Biochemist: What surface does this nanobody cover on its target, a GIY-YIG nuclease family protein from Chromatiales?

The target: MAYYIFSITSDKKLTFLDEIVNYREARTATRSLRTDQPADTSDVIKMTFAKSQKEAEKLLTMEREPRPIGEEF

The starting nanobody: QVQLVESGGGSVQAGGSLRLSCAASGNIDSVNAMGWFRQAPGKEREGVAALILGSPFRYYADSVKGRFTVSLDNAKNTVYLQMNSLKPEDTALYYCAAGRSYYYFMGNLPENIDYWGQGTQVTVSA

Modelled complex:
Amino acid sequence: MAYYIFSITSDKKLTFLDEIVNYREARTATRSLRTDQPADTSDVIKMTFAKSQKEAEKLLTMEREPRPIGEEF
Amino acid sequence: QVQLVESGGGSVQAGGSLRLSCAASGNIDSVNAMGWFRQAPGKEREGVAALILGSPFRYYADSVKGRFTVSLDNAKNTVYLQMNSLKPEDTALYYCAAGRSYYYFMGNLPENIDYWGQGTQVTVSA
Repeated sequence: MAYYIFSITSDKKLTFLDEIVNYREARTATRSLRTDQPADTSDVIKMTFAKSQKEAEKLLTMEREPRPIGEEF
Repeated sequence: QVQLVESGGGSVQAGGSLRLSCAASGNIDSVNAMGWFRQAPGKEREGVAALILGSPFRYYADSVKGRFTVSLDNAKNTVYLQMNSLKPEDTALYYCAAGRSYYYFMGNLPENIDYWGQGTQVTVSA
């Protein structure tokens, strides 16, 4: 179990950023990464507690995010 | 395993520049972050700069911010440290490092790093 930190684009592409066991360190890393984002980004950084990177990816893609209109099929 | 091979160390006068290289080979997919630590005589090893593989995020220690640049050549699996405006205080052994967590560099946790290079000496004379 660890905190998994991802960058998520507006079209729901995930980029793995970090895996950190300690909550306070994960929260610190997440805040630092958000501060370092480009000022004009629409990307969001989220952390989630999971047993694996693949589980974290499923949790982040299965959340309340709406499906983008015009997404390639 | 991952093997890290450093080069580019040397002696320069204050105000000079050096570029360190770290070629990575082996199971690169097992790591998420690469970067640099340094150890001056009588001091503990400290994080200098790091990057997340596959993203534009870069970390710099306050003491080197604006003078050092970390970069990656994906085609060569090689990380660079461009060191400009060097000061005598930058004199140290510089180690390439690789691991699962970018926070090990940012939070200065060398004990958690999985892979180390051999170290390359940088000496800056007044």

Structural biologist: It covers an exposed strand and the neighboring helix. With both chains numbered sequentially, CDR1 meets target Phe16 and Leu17, CDR2 lies between Leu17 and the helix's end, and CDR3 spans Asp18, Glu19 and the helix face. All structures and outcomes here reflect a model's prediction, not a laboratory measurement. Each variant edits the template, the best nanobody so far.

Biochemist: What does Asn32Ser/Ser101Thr/Tyr103Ile/Leu109Tyr do?

Structural biologist: Predicted binding is greatly reduced. Binder Ser32 lacks asparagine's hydrogen bond to the target's Leu17 backbone, and Thr101 trades a bond to target Asp18 for one to Glu19's backbone. Ile103 loses target Thr28, and Tyr109 finds no steady partner. The blame cannot be apportioned.

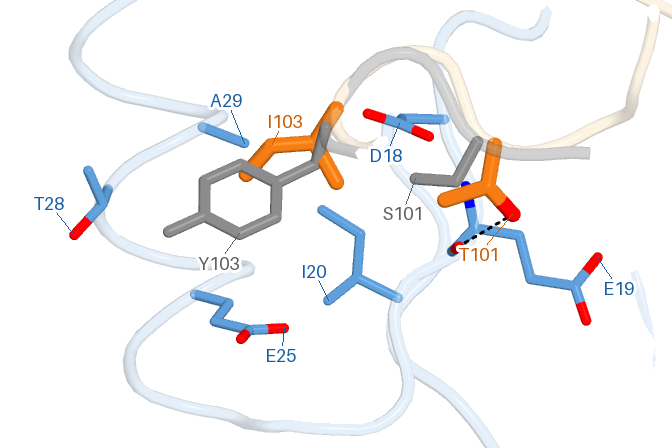
Tyr103Ile and Ser101Thr near target Asp18, Glu19 and Glu25, with old side chains gray, new ones orange and target residues blue. Each close-up shows one of several predicted models, with close polar atoms joined by dashes; the text follows the consensus of the predictions, so the two can differ.

Biochemist: And Tyr102Phe/Tyr103Phe, in CDR3?

Structural biologist: The predicted effect is negative. Both residues keep their backbone hydrogen bonds to target Asp18. Ring 102 still rests on target Leu33, and ring 103 on Ile20, Glu25, Thr28 and Ala29. Only the hydroxyls are gone, and the contacts don't explain the drop.

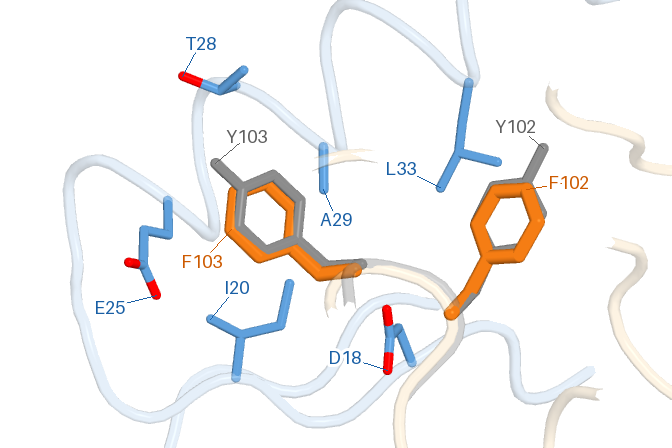
Tyr102Phe and Tyr103Phe with target Asp18, Ile20, Glu25 and Leu33.

Biochemist: What about Asn32Gly/Ile52Thr?

Structural biologist: Predicted binding is sharply reduced, and the model cannot place the nanobody reliably. Binder Asn32 touched target Phe16 and bonded to Leu17's backbone, while Ile52 leaned on Leu17. Removing one side chain and making the other smaller and polar probably loosens that grip.

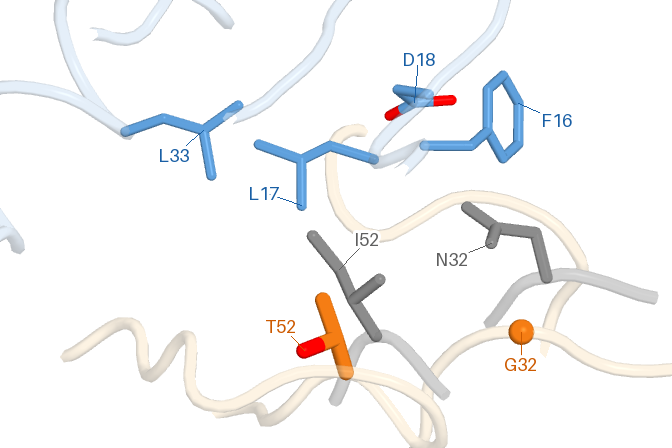
Asn32Gly and Ile52Thr beside target Phe16 and Leu17.

Biochemist: How does Arg58Ile/Tyr103Ile fare?

Structural biologist: The predicted effect is strongly negative, with no dependable binding arrangement. CDR2's Arg58 only grazed target Asp36, whereas Tyr103 bridged strand and helix. Branched isoleucine may replace that flat ring poorly, though it never appears alone.

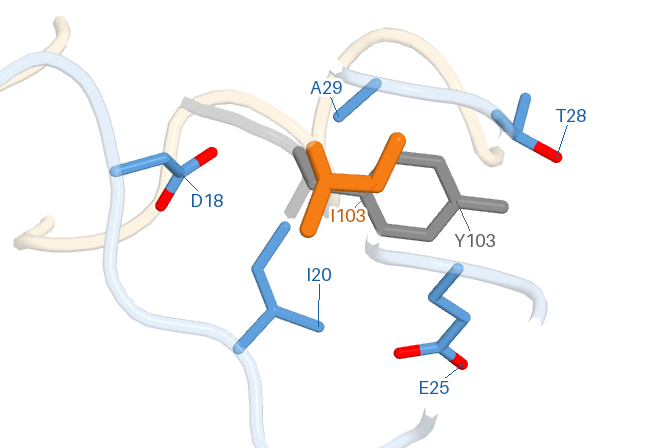
Tyr103Ile with target Asp18, Ile20, Glu25, Thr28 and Ala29.

Biochemist: And Tyr103Lys/Met106His?

Structural biologist: Predicted binding is much reduced. Lys103 forms a salt bridge with target Glu25 and still touches Ile20, but loses Thr28, Ala29 and the backbone bond to Asp18. Met106 lay against target Ala29 and Ser32; histidine merely brushes Ser32 and Asp36. The charge pair apparently cannot repay the lost packing.

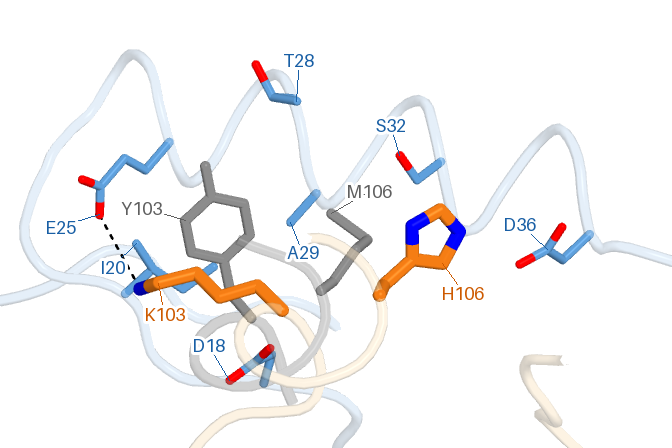
Tyr103Lys and Met106His near target Ile20, Glu25, Ser32 and Asp36.

Biochemist: What happens with Arg58Tyr/Ser101Asp?

Structural biologist: There is a large negative effect on predicted binding, and the placement becomes uncertain. Binder Ser101 hydrogen-bonded to target Asp18, so an aspartate there would plausibly be repelled. Losing Arg58's charge near target Asp36 might contribute.

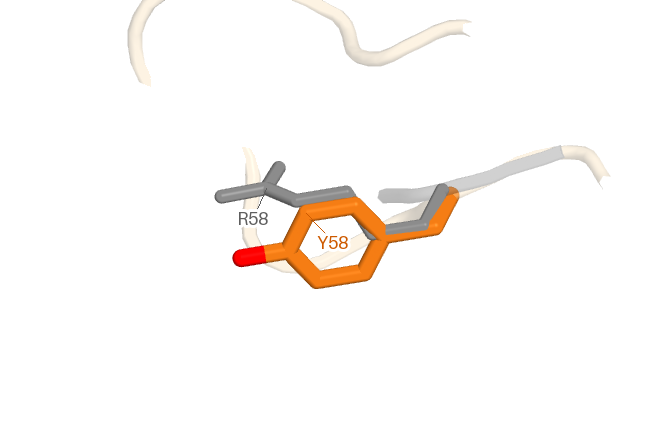
Arg58Tyr laid onto the template's pose, with no target residue close enough to draw.

Biochemist: And Ile52Tyr/Phe57Ser, in CDR2?

Structural biologist: Predicted binding is heavily reduced, leaving no trustworthy complex. Phe57 nestled among target Leu17, Leu33, Asp36, Gln37 and Ile45. Serine is probably too small and polar for that largely hydrophobic patch, and Tyr52 may crowd target Leu17.

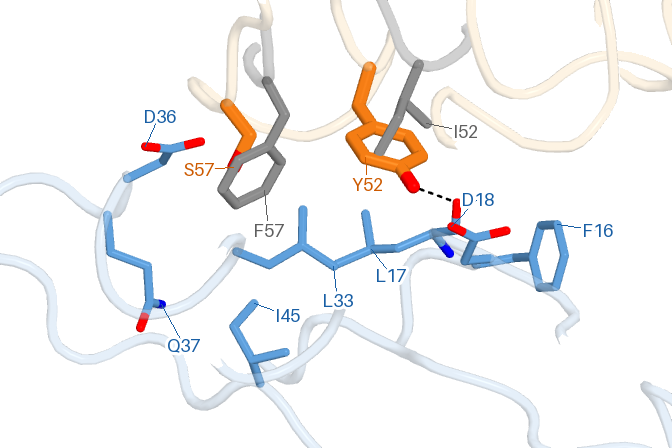
Ile52Tyr and Phe57Ser with target Leu17, Leu33, Gln37 and Ile45.

Biochemist: What of Phe57Leu/Arg58Lys/Tyr102Phe/Tyr103Trp?

Structural biologist: The predicted effect is negative. Binder Phe102 and Trp103 preserve the tyrosines' contacts, and Lys58 still skims target Asp36, but Leu57 retains only target Leu17. That suggests leucine underfills the patch, although the earlier pair of ring edits also fell without losing contacts.

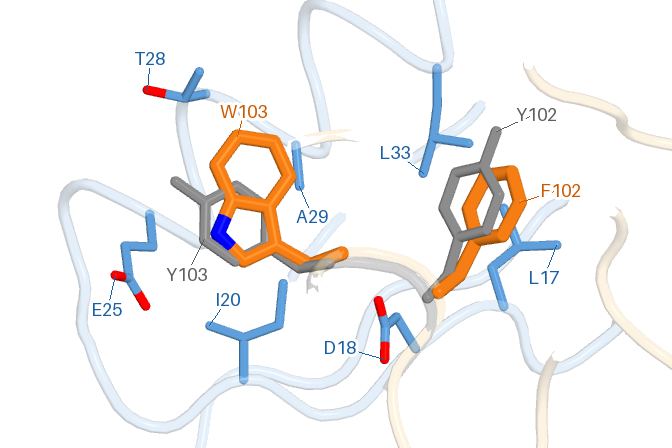
Tyr102Phe and Tyr103Trp near target Asp18, Ile20, Glu25 and Leu33.

Biochemist: How about Ser101Lys/Met106Leu?

Structural biologist: Predicted binding is greatly reduced, and no convincing pose emerges. Lysine complements target Asp18 in charge but may be too long for serine's close hydrogen bond. Leu106 could also fit target Ala29 and Ser32 less well than flexible methionine.

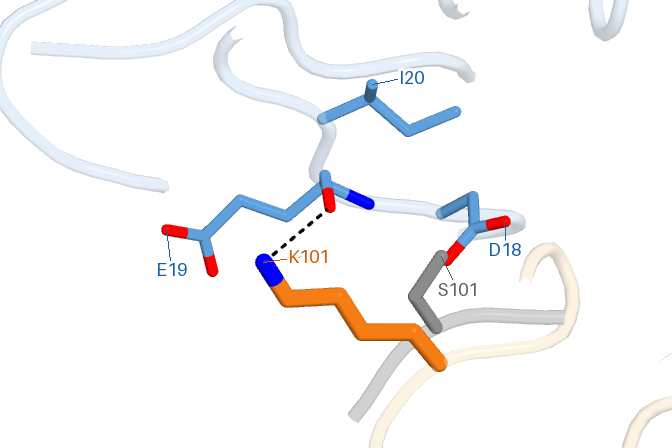
Ser101Lys beside target Asp18, Glu19 and Ile20.

Biochemist: And Ser55Ala/Leu109Gln?

Structural biologist: Predicted binding is improved, making this the new template. CDR2's Ala55, like serine, just grazes target Thr15 and Leu17. Leu109 hardly reached target Glu25, whereas glutamine's amide hydrogen-bonds to it. Binder Arg100 also gains packing on target Phe16 and a bond to Gln53, while Met106 eases off target Ser32. The added polar contacts may explain the gain, though neither edit is isolated.

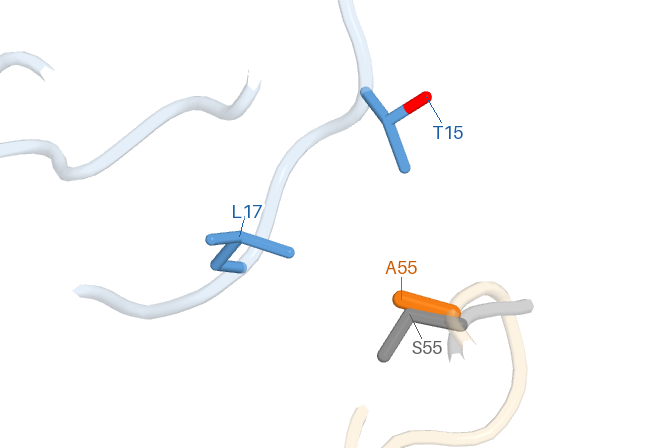
Ser55Ala beside target Thr15 and Leu17.

Biochemist: What does Tyr103Phe/Asn112Lys do?

Structural biologist: Predicted binding is essentially unchanged, so the template stays. Phe103 keeps tyrosine's contacts, suggesting its hydroxyl is dispensable. CDR3's Asn112 had no steady partner, and lysine only brushes target Glu25.

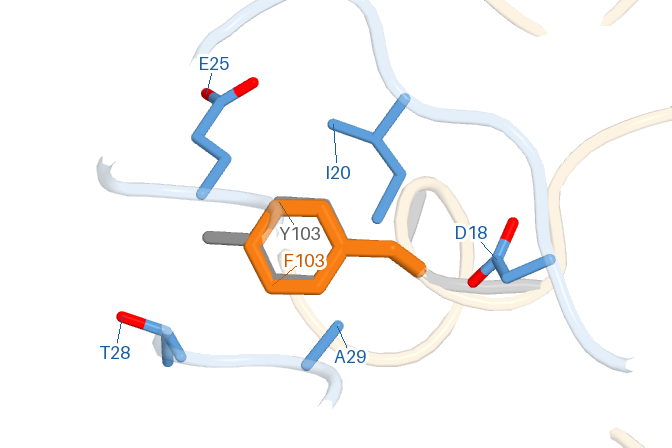
Tyr103Phe with target Asp18, Ile20, Glu25, Thr28 and Ala29.

Biochemist: And Tyr102Phe/Tyr103Phe/Met106Lys/Asn112Lys?

Structural biologist: The predicted effect is positive, and all four edits enter the template. Where methionine scarcely touched target Ser32, Lys106 hydrogen-bonds to it and forms a salt bridge with Asp36. Binder Tyr104 now packs against and bonds to target Glu25, while Gln109 loses its bond there and Phe102 its backbone bond to Asp18. Compared with the previous variant, only Phe102 and Lys106 are new. Lysine's reach to an acidic partner is the likelier benefit, but they aren't separated.

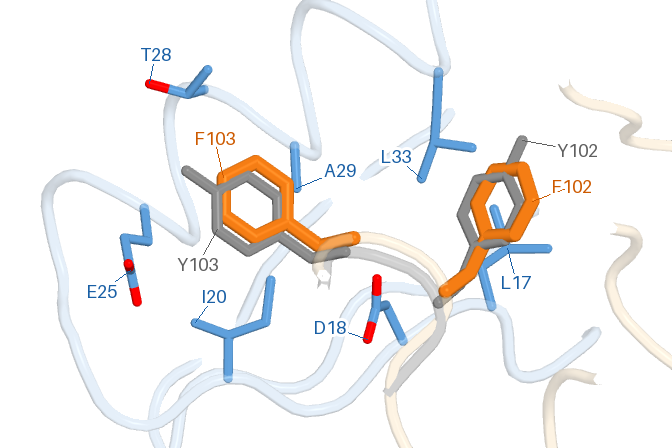
Tyr102Phe and Tyr103Phe with target Leu17, Asp18, Glu25 and Leu33.

Biochemist: What about Ile52Gly/Arg100Lys/Phe102Pro/Tyr104Gly?

Structural biologist: The predicted effect is severely negative, with no reliable docking. The glycines remove side chains that met target Leu17 and Glu25, and proline replaces the ring on Leu33. Lysine keeps Arg100's charge but may not reproduce its network with target Phe16, Glu19 and Gln53. Any of these could matter.

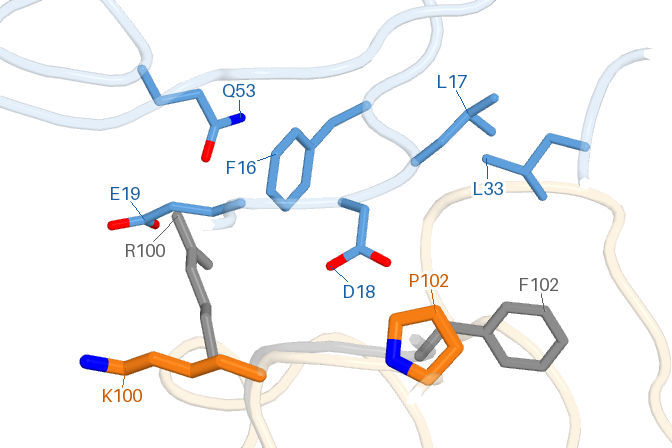
Arg100Lys and Phe102Pro laid onto the template's pose, near target Phe16, Glu19, Leu33 and Gln53.

Biochemist: And Ile28Leu/Gly107Ser?

Structural biologist: Predicted binding is improved, and the template takes both. Neither binder position, in CDR1 and CDR3 respectively, steadily touches the target before or after, so contacts offer no explanation. An influence on loop shape is conceivable.

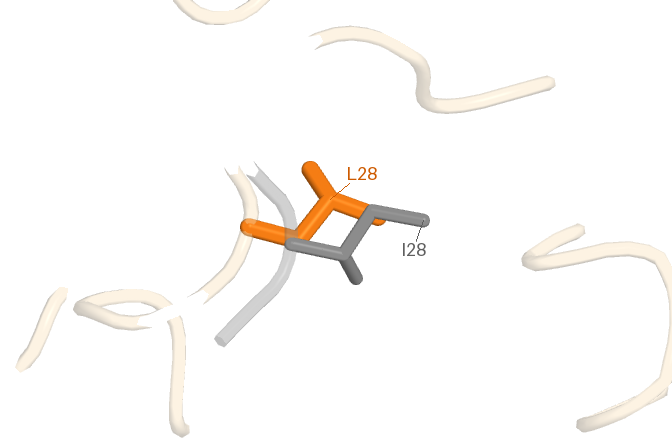
Ile28Leu, with no target residue close enough to draw.

Biochemist: How does Phe57Asp/Arg58Lys fare?

Structural biologist: Predicted binding is reduced. Asp57 only skims target Leu17 and Leu33, giving up the ring's broad packing, and Lys58 loses arginine's faint touch on target Asp36. A short, charged side chain probably suits this greasy patch poorly.

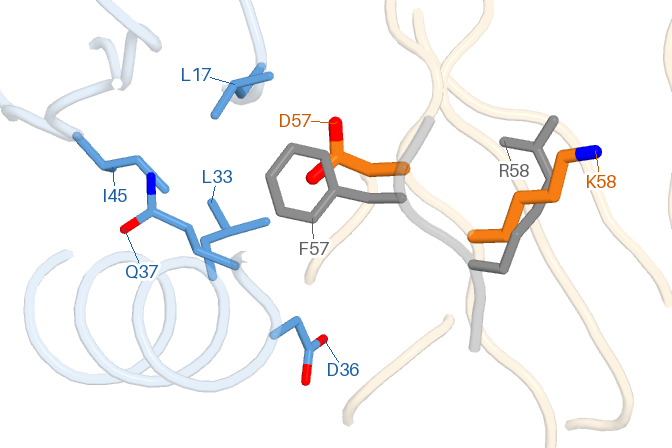
Phe57Asp and Arg58Lys near target Leu17, Leu33, Asp36 and Ile45.

Biochemist: And Phe103Tyr/Lys112Arg?

Structural biologist: The predicted effect is about neutral, and the template stands. Tyr103 makes the same contacts as phenylalanine. Arg112 turns a glancing contact with target Glu25 into a salt bridge, without evident benefit.

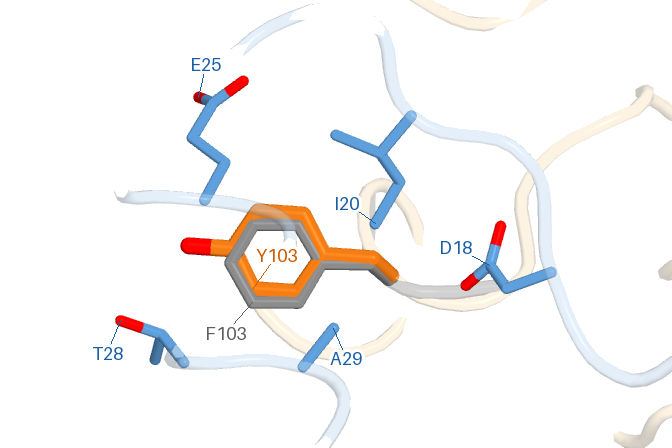
Phe103Tyr with target Asp18, Ile20, Glu25, Thr28 and Ala29.

Biochemist: Which design comes out best?

Structural biologist: The template carrying Ile28Leu/Ser55Ala/Tyr102Phe/Tyr103Phe/Met106Lys/Gly107Ser/Leu109Gln/Asn112Lys. Its predicted binding is greatly improved over the start. Its interface is modelled confidently, with Phe102 again bonding to target Asp18 and Gln109 to Glu25.

Its sequence: QVQLVESGGGSVQAGGSLRLSCAASGNLDSVNAMGWFRQAPGKEREGVAALILGAPFRYYADSVKGRFTVSLDNAKNTVYLQMNSLKPEDTALYYCAAGRSFFYFKSNQPEKIDYWGQGTQVTVSA

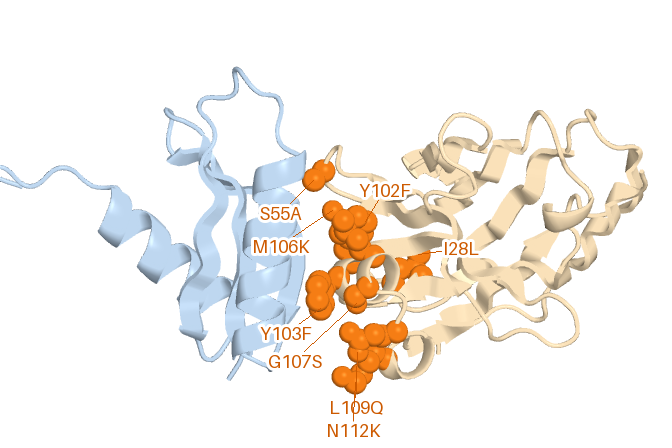
The whole final complex, target pale blue and binder pale orange, with side chains that differ from the start as orange spheres.

Biochemist: So what does this target want from a binder?

Structural biologist: The predictions favor aromatic packing surrounded by well-placed polar groups, although grouped edits make each position's share an inference. Binder Phe57 covers the patch around target Leu17, Leu33 and Ile45, with Ile52 alongside. Rings at binder 102 and 103 cover the helix while their backbone bonds to target Asp18; phenylalanine and tyrosine both serve at 103.

Along the strand, the predictions favor keeping binder Asn32 for the target's Leu17 backbone, small Ser101 for Asp18, and Arg100 for Glu19 and Gln53. Along the helix, they favor binder Lys106 for target Ser32 and Asp36, with hydrogen-bond donors Tyr104 and Gln109 for Glu25. They argue against shrinking Phe57, putting a charge at 101, stripping contact residues to glycine, or trading the ring at 103 for a salt bridge.